The target was a bacterial transcriptional coactivator p15 (PC4) C-terminal domain-containing protein.

Target sequence: MAESQEFKPLAMVGTLSTSDTSELRFYVDEYRGYPYASIRTFVSRENYSGPTKAGITMNPEVLTKVIETLEQLPPEPQASEDQELARIPRKTGLELVVRITLYRDSTGVDMREWVDDGTYKGWSKRGVRIPYGDLKKSLEYLAEMLALLREKSKSARAGTAPQAKPAASPEKKPRGRKASGEAPSEKAG

Starting minibinder sequence: MLTDDEWDFVAEEVEKQVREYAEKNGLSEEEFKSELYYNLMYFYFALENRDPEMEKIARELLKQR

Computed backbone of the complex, before any changes:
């Protein structure tokens, strides 16, 4: 059906299975006409199939720094303990932290929000972990996402006002639109 | 910033409301999943970026807990 196409992101770049019931999705989408890149855990279970809160969002600057950080890693893991690779500012009080992590003899790349918002300082569950063996494939996905993100950003810059995605359901309390008349750049964050 | 438990509650409320909408409007299972996807992704992105209007809405939902 043609209507199911409205629910898809602007571009689904690739996936990595993380379990029988979960996968990481690498995609480009938009929020109020502004394109962004994301890696997010999606689950497929009997009672629920869809996105989870475990994900990150990146604009072109953040995505570029992530790629630069990961490109420096050797093809085989060499770390003998957890190792911070980068802290990338995203918004006031939010940093995307890229780390090598060791968990039960598995080396991975963890990309996760660190929160310092005046009332809480610490890790959040908003993040993803990529097994080290999938790093090369992930970098291929990330490079493709950056190219798409830059292309979509040029289209937005060409003089069209940003457009919000159509509302997919009626007005209910949990759904919010940015109610201001300002462009998305005016939003606190 | 919402705590992890608060995020989980909000996501559950979004799913509940989208399901009620889908039932009232006779949506197919695929249409329901499509609606749920958009609503959850919209909320996740907005909260991940500290959208103040969306944080306010989330806080109002949490008062019903």
């Amino acid at each position: 059906m043609a209507e199911s196409q409205e629910f898809k992101p602007l571009a689904m770049v690739g996936t990595l299975s993380t379990s029988d019931t979960s996968e990481l999705r690498f995609y480009v989408d938009e929020y109020r006409g502004y394109p962004y890149a994301s890696i997010r855990t999606f689950v497929s279970r009997e009672n629920y199939s869809g996105p989870t809160k475990a994900g990150i969002t990146m604009n072109p600057e953040v995505l570029t720094k992530v790629i630069e950080t990961l490109e420096q890693l050797p093809p085989e893991p060499q770390a003998s303990e957890d190792q911070e690779l980068a802290r990338i500012p995203r918004k006031t009080g939010l940093e995307l932290v890229v780390r090598i992590t060791l968990y039960r003899d598995s080396t991975g790349v963890d990309m996760r929000e660190w929160v310092d918002d005046g009332t809480y300082k610490g890790w959040s569950k908003r993040g993803v972990r990529i097994p080290y063996g999938d790093l090369k494939k992930s970098l291929e996905y990330l490079a493709e996402m950056l190219a798409l993100l830059r292309e979509k950003s040029k289209s937005a810059r060409a003089g069209t006002a940003p457009q919000a995605k159509p509302a997919a359901s009626p007005e209910k309390k949990p759904r919010g639109r940015k109610a201001s008349g300002e462009a998305p750049s005016e939003k606190a964050g | 910033m919402l705590t992890d438990d608060e995020w989980d509650f909000v996501a559950e409320e979004v799913e509940k409301q989208v399901r009620e909408y889908a039932e009232k409007n006779g949506l197919s299972e695929e249409e329901f999943k499509s609606e749920l996807y958009y609503n959850l992704m919209y909320f996740y992105f907005a909260l991940e970026n500290r959208d103040p209007e969306m944080e306010k809405i989330a806080r109002e939902l949490l008062k019903q807990r």

All structures were predicted, and effects on binding were read from their computed interface scores rather than measured.

## Variant 1: p.Glu48Trp

Glu48, in the binder's second helix, formed a salt bridge with target Arg40 and a backbone hydrogen bond to target Arg90. Replacing it with tryptophan brought a large predicted loss, and the starting design remained the parent.

The variant could not be placed reliably on the target. A bulky, neutral ring was probably a poor replacement for a carboxylate paired with arginine.

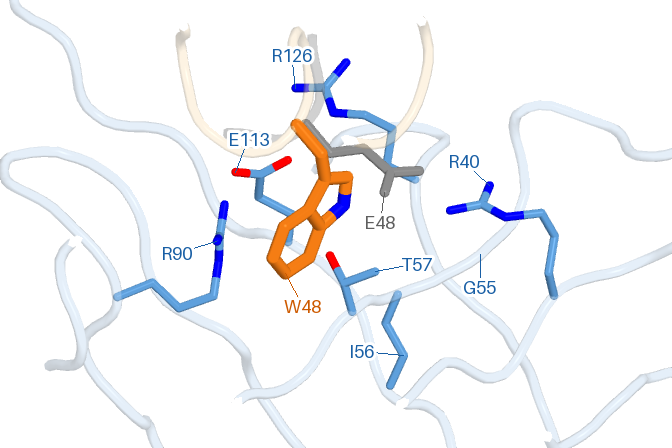
The p.Glu48Trp site, with the old side chain in gray, the new one in orange, and target residues including Arg40, Thr57 and Arg90 in blue. These views use one predicted model apiece and draw its polar contacts as dashes; only those that persist from model to model count as bonds in the text.

## Variant 2: p.Tyr37Met

Methionine replaced binder Tyr37, which lay in helix 2 against target Phe7, Phe42 and Pro51. The variant was superior by the score and became the parent.

Met37 kept those partners and added target Glu6. The binder shifted, bringing its Met41 against target Phe42 and its Ile57 against target Pro170. A flexible, nonpolar chain may have fitted this ring-lined patch more easily than tyrosine.

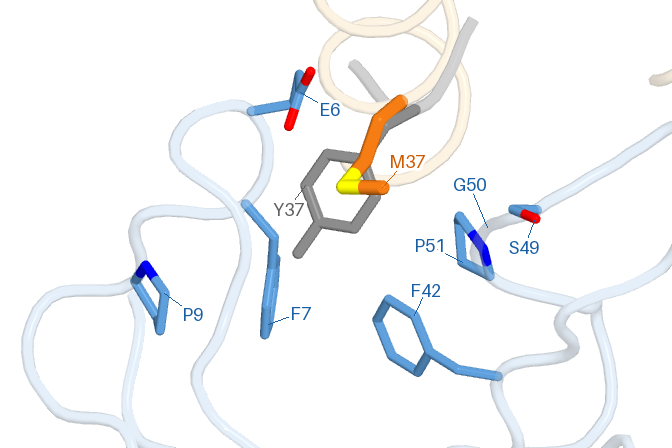
Binder p.Tyr37Met beside target Glu6, Phe7, Phe42 and Pro51.

## Variant 3: p.Arg50Gly

Arg50, in the loop after the binder's second helix, rested on target Leu94. Its substitution by glycine gave a large predicted loss and was not kept.

Gly50 only grazed target Lys91. As the binder moved, its Met1 lost a backbone hydrogen bond to target Asp117, and its Met37 left target Glu6 and Phe7, although its Met41 reached Phe7. In this parent, the cost may have come from that wider rearrangement.

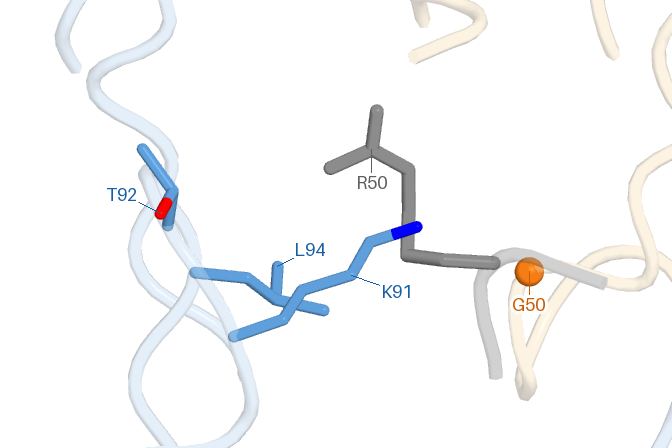
Binder p.Arg50Gly with target Lys91, Thr92 and Leu94.

## Variant 4: p.Glu53Ser

Serine replaced binder Glu53 in helix 3, which formed salt bridges with target Arg32 and Lys165 while lying near the like-charged target Glu171. By the score, the result was far inferior to the parent, which was retained.

No dependable binding pose emerged. Losing the salt bridges presumably outweighed any relief from repulsion.

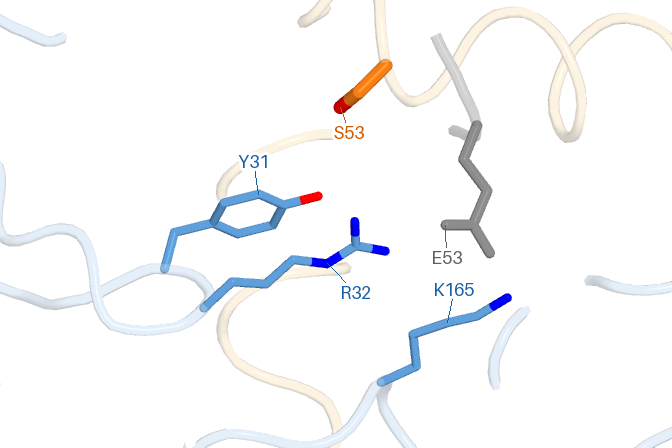
Binder p.Glu53Ser, overlaid on the parent's pose, with target Tyr31, Arg32 and Lys165.

## Variant 5: p.Glu60Ala

Binder Glu60, also in helix 3, had no consistent contact with the target. A large predicted loss followed its change to alanine, so the parent stood.

Ala60 likewise found no steady partner, while binder Met41 gained contact with target Phe7. These contacts did not explain the loss.

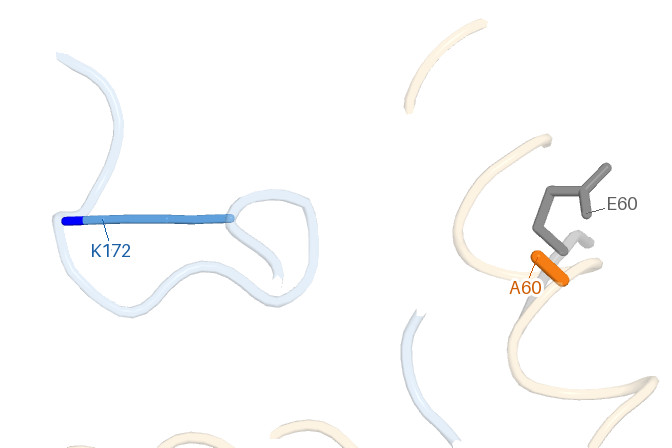
Binder p.Glu60Ala with target Lys172.

## Variant 6: p.Glu48Tyr

This substitution put tyrosine in place of binder Glu48, with its salt bridge to target Arg40 and backbone hydrogen bond to target Arg90. The variant was far inferior by the score and was set aside.

Its placement on the target was uncertain. Tyrosine offered a hydrogen-bonding hydroxyl but, like tryptophan, added bulk and removed the negative charge that this site seemed to favor.

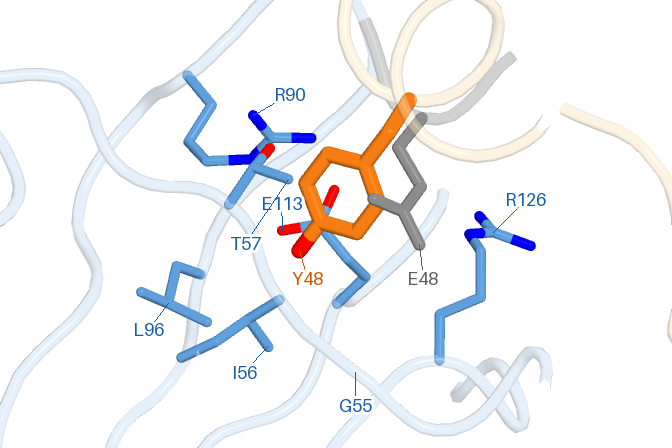
Binder p.Glu48Tyr, overlaid on the parent's pose, with target Thr57, Arg90, Glu113 and Arg126.

## Variant 7: p.Asp4Ser, p.Tyr21Leu and p.Phe45Asp

In binder helix 1, Asp4 formed a salt bridge with target Lys53 and touched target Lys125, while Tyr21 touched target Ala167. Binder Phe45, in helix 2, lay against target Tyr31, Tyr36 and Thr57. Together, the substitutions caused a large predicted loss, and none was carried forward.

The complex could not be modelled with confidence. Removing a salt bridge and pressing a charge against aromatic rings were both plausible causes, but their effects could not be separated.

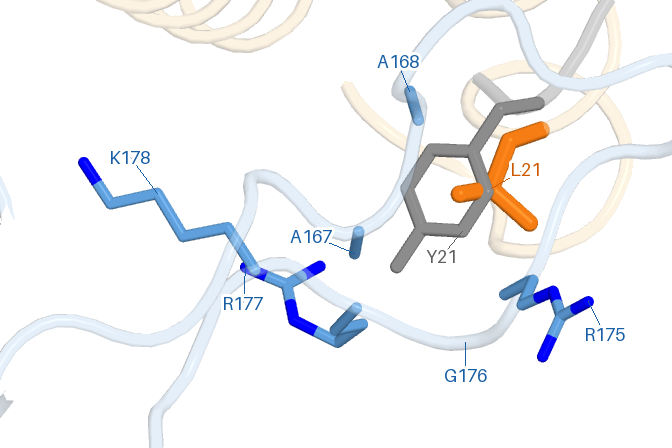
Binder p.Tyr21Leu, overlaid on the parent's pose, with target Ala167, Ala168 and Gly176.

## Variant 8: p.Tyr38Ile, p.Phe45Ala and p.Arg50Gly

Binder Tyr38, in helix 2, hydrogen-bonded to the backbone of target Ala164 and touched target Pro166. Binder Phe45 met target Tyr31, Tyr36 and Thr57, and binder Arg50 met target Leu94. The combination produced a predicted gain, and all three substitutions entered the parent.

Ile38 retained Pro166, Ala45 retained both tyrosines, and Gly50 had no lasting contact. The binder repositioned, and its Asp4 gained hydrogen bonds to target Ser124 and the Lys125 backbone. Binder Met1, Met37 and Met41 lost their links to target Asp117, Glu6 and Arg40, respectively.

Smaller side chains may have let the binder settle differently, though no single substitution could be credited. Since p.Arg50Gly alone had been costly, its effect was apparently either altered or outweighed by the other two.

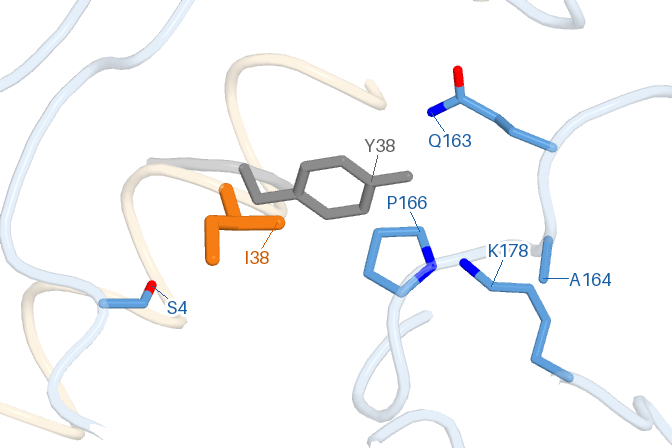
Binder p.Tyr38Ile with target Gln163, Ala164 and Pro166.

## Variant 9: p.Met1Ser, p.Asn39Met and p.Ala45Val

The binder's N-terminal Met1 touched target Gly93 and Leu94. In its second helix, Asn39 hydrogen-bonded to the backbone of target Ser169, and Ala45 touched target Tyr31 and Tyr36. The variant proved far inferior by the score, leaving the parent unchanged.

Ser1 only brushed target Asp117, Met39 contacted target Pro166 and Ser169 without the hydrogen bond, and Val45 kept both tyrosines. With a shift in pose, binder Met41 regained target Arg40, and binder Glu48 lost its packing against target Thr57. Poorer N-terminal packing or the missing hydrogen bond may have contributed.

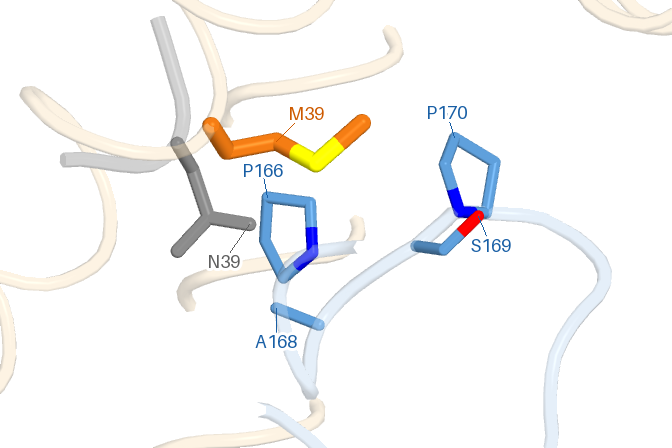
Binder p.Asn39Met with target Pro166, Ala168, Ser169 and Pro170.

## Variant 10: p.Trp7Glu

Glutamate replaced binder Trp7, which leaned from helix 1 against target Lys53 and Arg126. The result was a predicted loss, so tryptophan stayed.

Glu7 hardly reached either residue, and binder Asp4 lost target Ser124. New contacts elsewhere, including binder Ser34 with the backbone of target Gln5, did not compensate. A broad aromatic face probably suited these long, cationic side chains better than a shorter acid, despite its complementary charge.

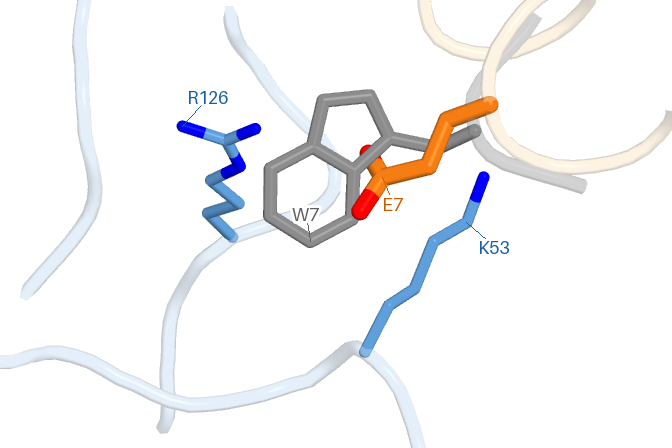
Binder p.Trp7Glu with target Lys53 and Arg126.

## Variant 11: p.Trp7Lys, p.Glu60Asp and p.Gln64Asn

Binder Trp7 lay against target Lys53 and Arg126. In binder helix 3, Glu60 grazed target Lys172, and Gln64 had no regular partner. Changing all three led to a large predicted loss, and the parent was kept.

No reliable pose was found. Lysine at position 7 plausibly exchanged aromatic packing for charge repulsion, although the helix 3 substitutions could also have mattered.

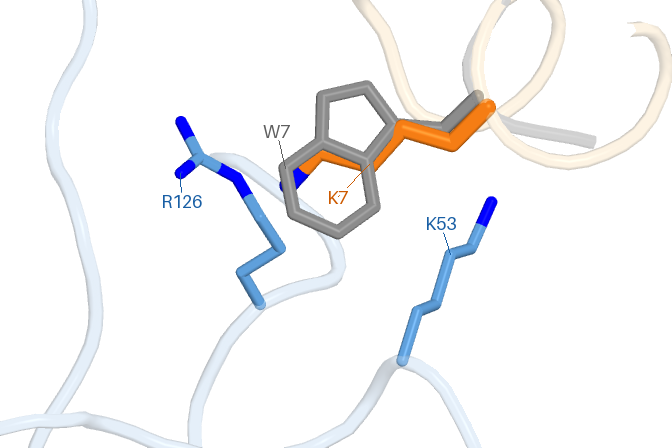
Binder p.Trp7Lys, overlaid on the parent's pose, with target Lys53 and Arg126.

## Variant 12: p.Asp4Glu

Binder Asp4 made a backbone hydrogen bond to target Lys53, packed against target Ser124 and Lys125, and hydrogen-bonded to Ser124 and the Lys125 backbone. Lengthening it to glutamate was inferior by the score, and aspartate was retained.

Glu4 preserved these contacts and even added a salt bridge with Lys53, so the contacts alone did not account for the loss. The pose shifted, suggesting that the extra methylene pushed the binder into a less favorable position.

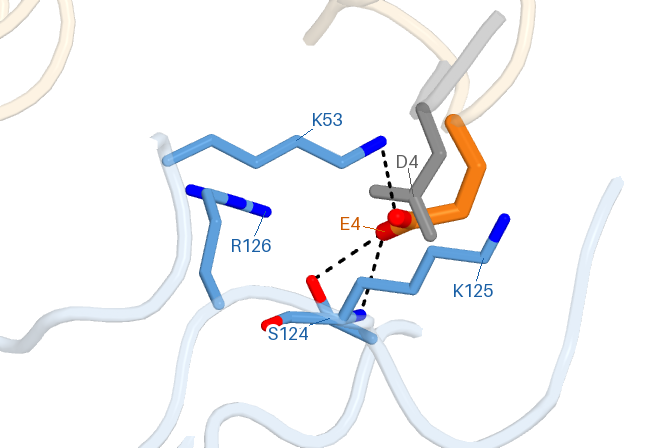
Binder p.Asp4Glu with target Lys53, Ser124, Lys125 and Arg126.

## Variant 13: p.Met1Leu, p.Leu40Ser and p.Asp51Glu

Binder Met1 touched target Gly93 and Leu94, and binder Leu40, in helix 2, touched target Tyr48. The binder's loop residue Asp51 packed against and hydrogen-bonded to target Tyr31, and formed a salt bridge with target Arg32. The predicted loss from these substitutions was large, and all were dropped.

The binder's position was left unresolved. Serine may have removed useful nonpolar packing, or the longer acid may have disturbed the loop's polar contacts, but neither was tested alone.

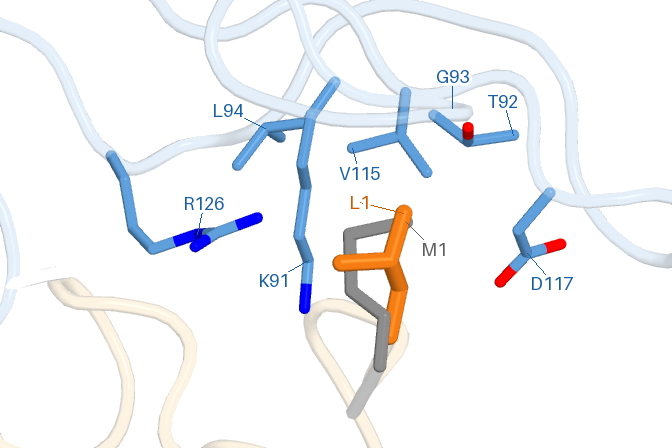
Binder p.Met1Leu with target Gly93, Leu94 and Asp117.

## Variant 14: p.Asn49Ile

Isoleucine replaced binder Asn49, which touched target Tyr31 from the end of helix 2. This gave a predicted gain, and the variant became the parent.

In a shifted pose, Ile49 contacted both Tyr31 and Tyr36 of the target. Its branched hydrocarbon probably covered these rings better than a polar amide had.

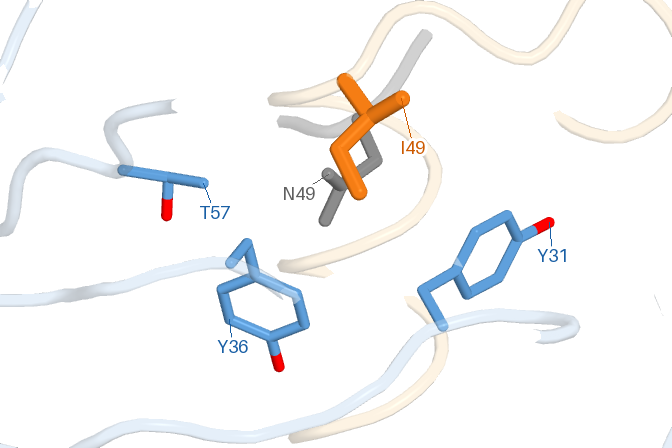
Binder p.Asn49Ile with target Tyr31, Tyr36 and Thr57.

## Variant 15: p.Glu35Met, p.Leu36Val and p.Glu48Arg

Along binder helix 2, Glu35 touched target Lys178 and Leu36 touched target Tyr48. Binder Glu48 paired with target Arg40 and both packed against and hydrogen-bonded to target Thr57. The variant was far inferior by the score and did not replace the parent.

No trustworthy complex was predicted. Reversing the charge facing Arg40 was a likely cause, consistent with the other Glu48 substitutions, though the accompanying changes may have contributed.

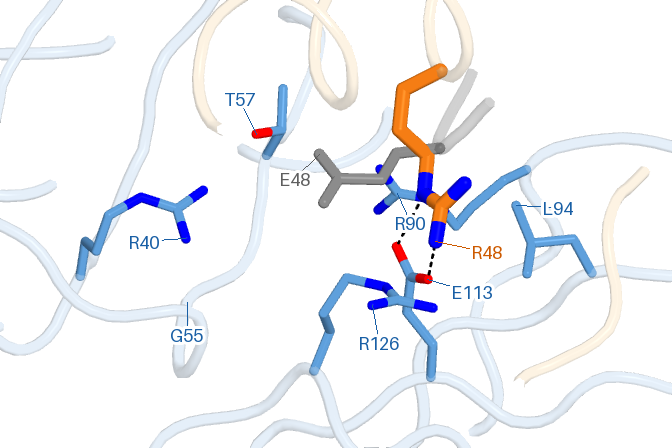
Binder p.Glu48Arg with target Arg40, Thr57, Arg90 and Arg126.

## The resulting design

Variant 14 ranked highest, carrying p.Tyr37Met, p.Tyr38Ile, p.Phe45Ala, p.Asn49Ile and p.Arg50Gly. It was far superior to the starting design by the score, and its interface was predicted with confidence.

Final sequence: MLTDDEWDFVAEEVEKQVREYAEKNGLSEEEFKSELMINLMYFYAALEIGDPEMEKIARELLKQR

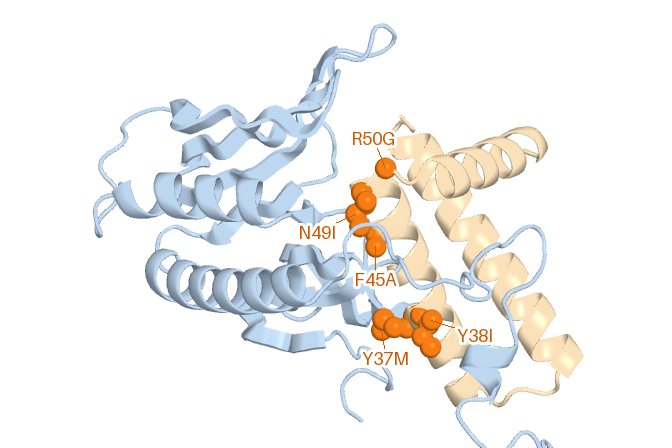
The whole final complex, with the target in pale blue, the binder in pale orange, and side chains that differ from the start as orange spheres.

## What the predictions favored

Binder helix 2 carried much of the modelled interface. The predictions favored flexible, nonpolar Met37 beside Met41 at target Phe7 and Pro51, and hydrophobic Ile49 at target Tyr31 and Tyr36. Binder Leu36 and Leu40 covered target Tyr48. The binder's smaller Ile38, Ala45 and Gly50 were supported only as a set.

The preferred design kept acids at binder Glu48, facing target Arg40, and at binder Asp51 and Glu53, facing target Arg32. In helix 1, the predictions favored short, acidic Asp4 near target Ser124 and aromatic Trp7 against target Lys53 and Arg126.

The predictions argued against aromatic residues and probably a positive charge at binder position 48, charged residues at 7, a longer acid at 4, serine at 53, alanine at 60, and glycine at 50 on its own.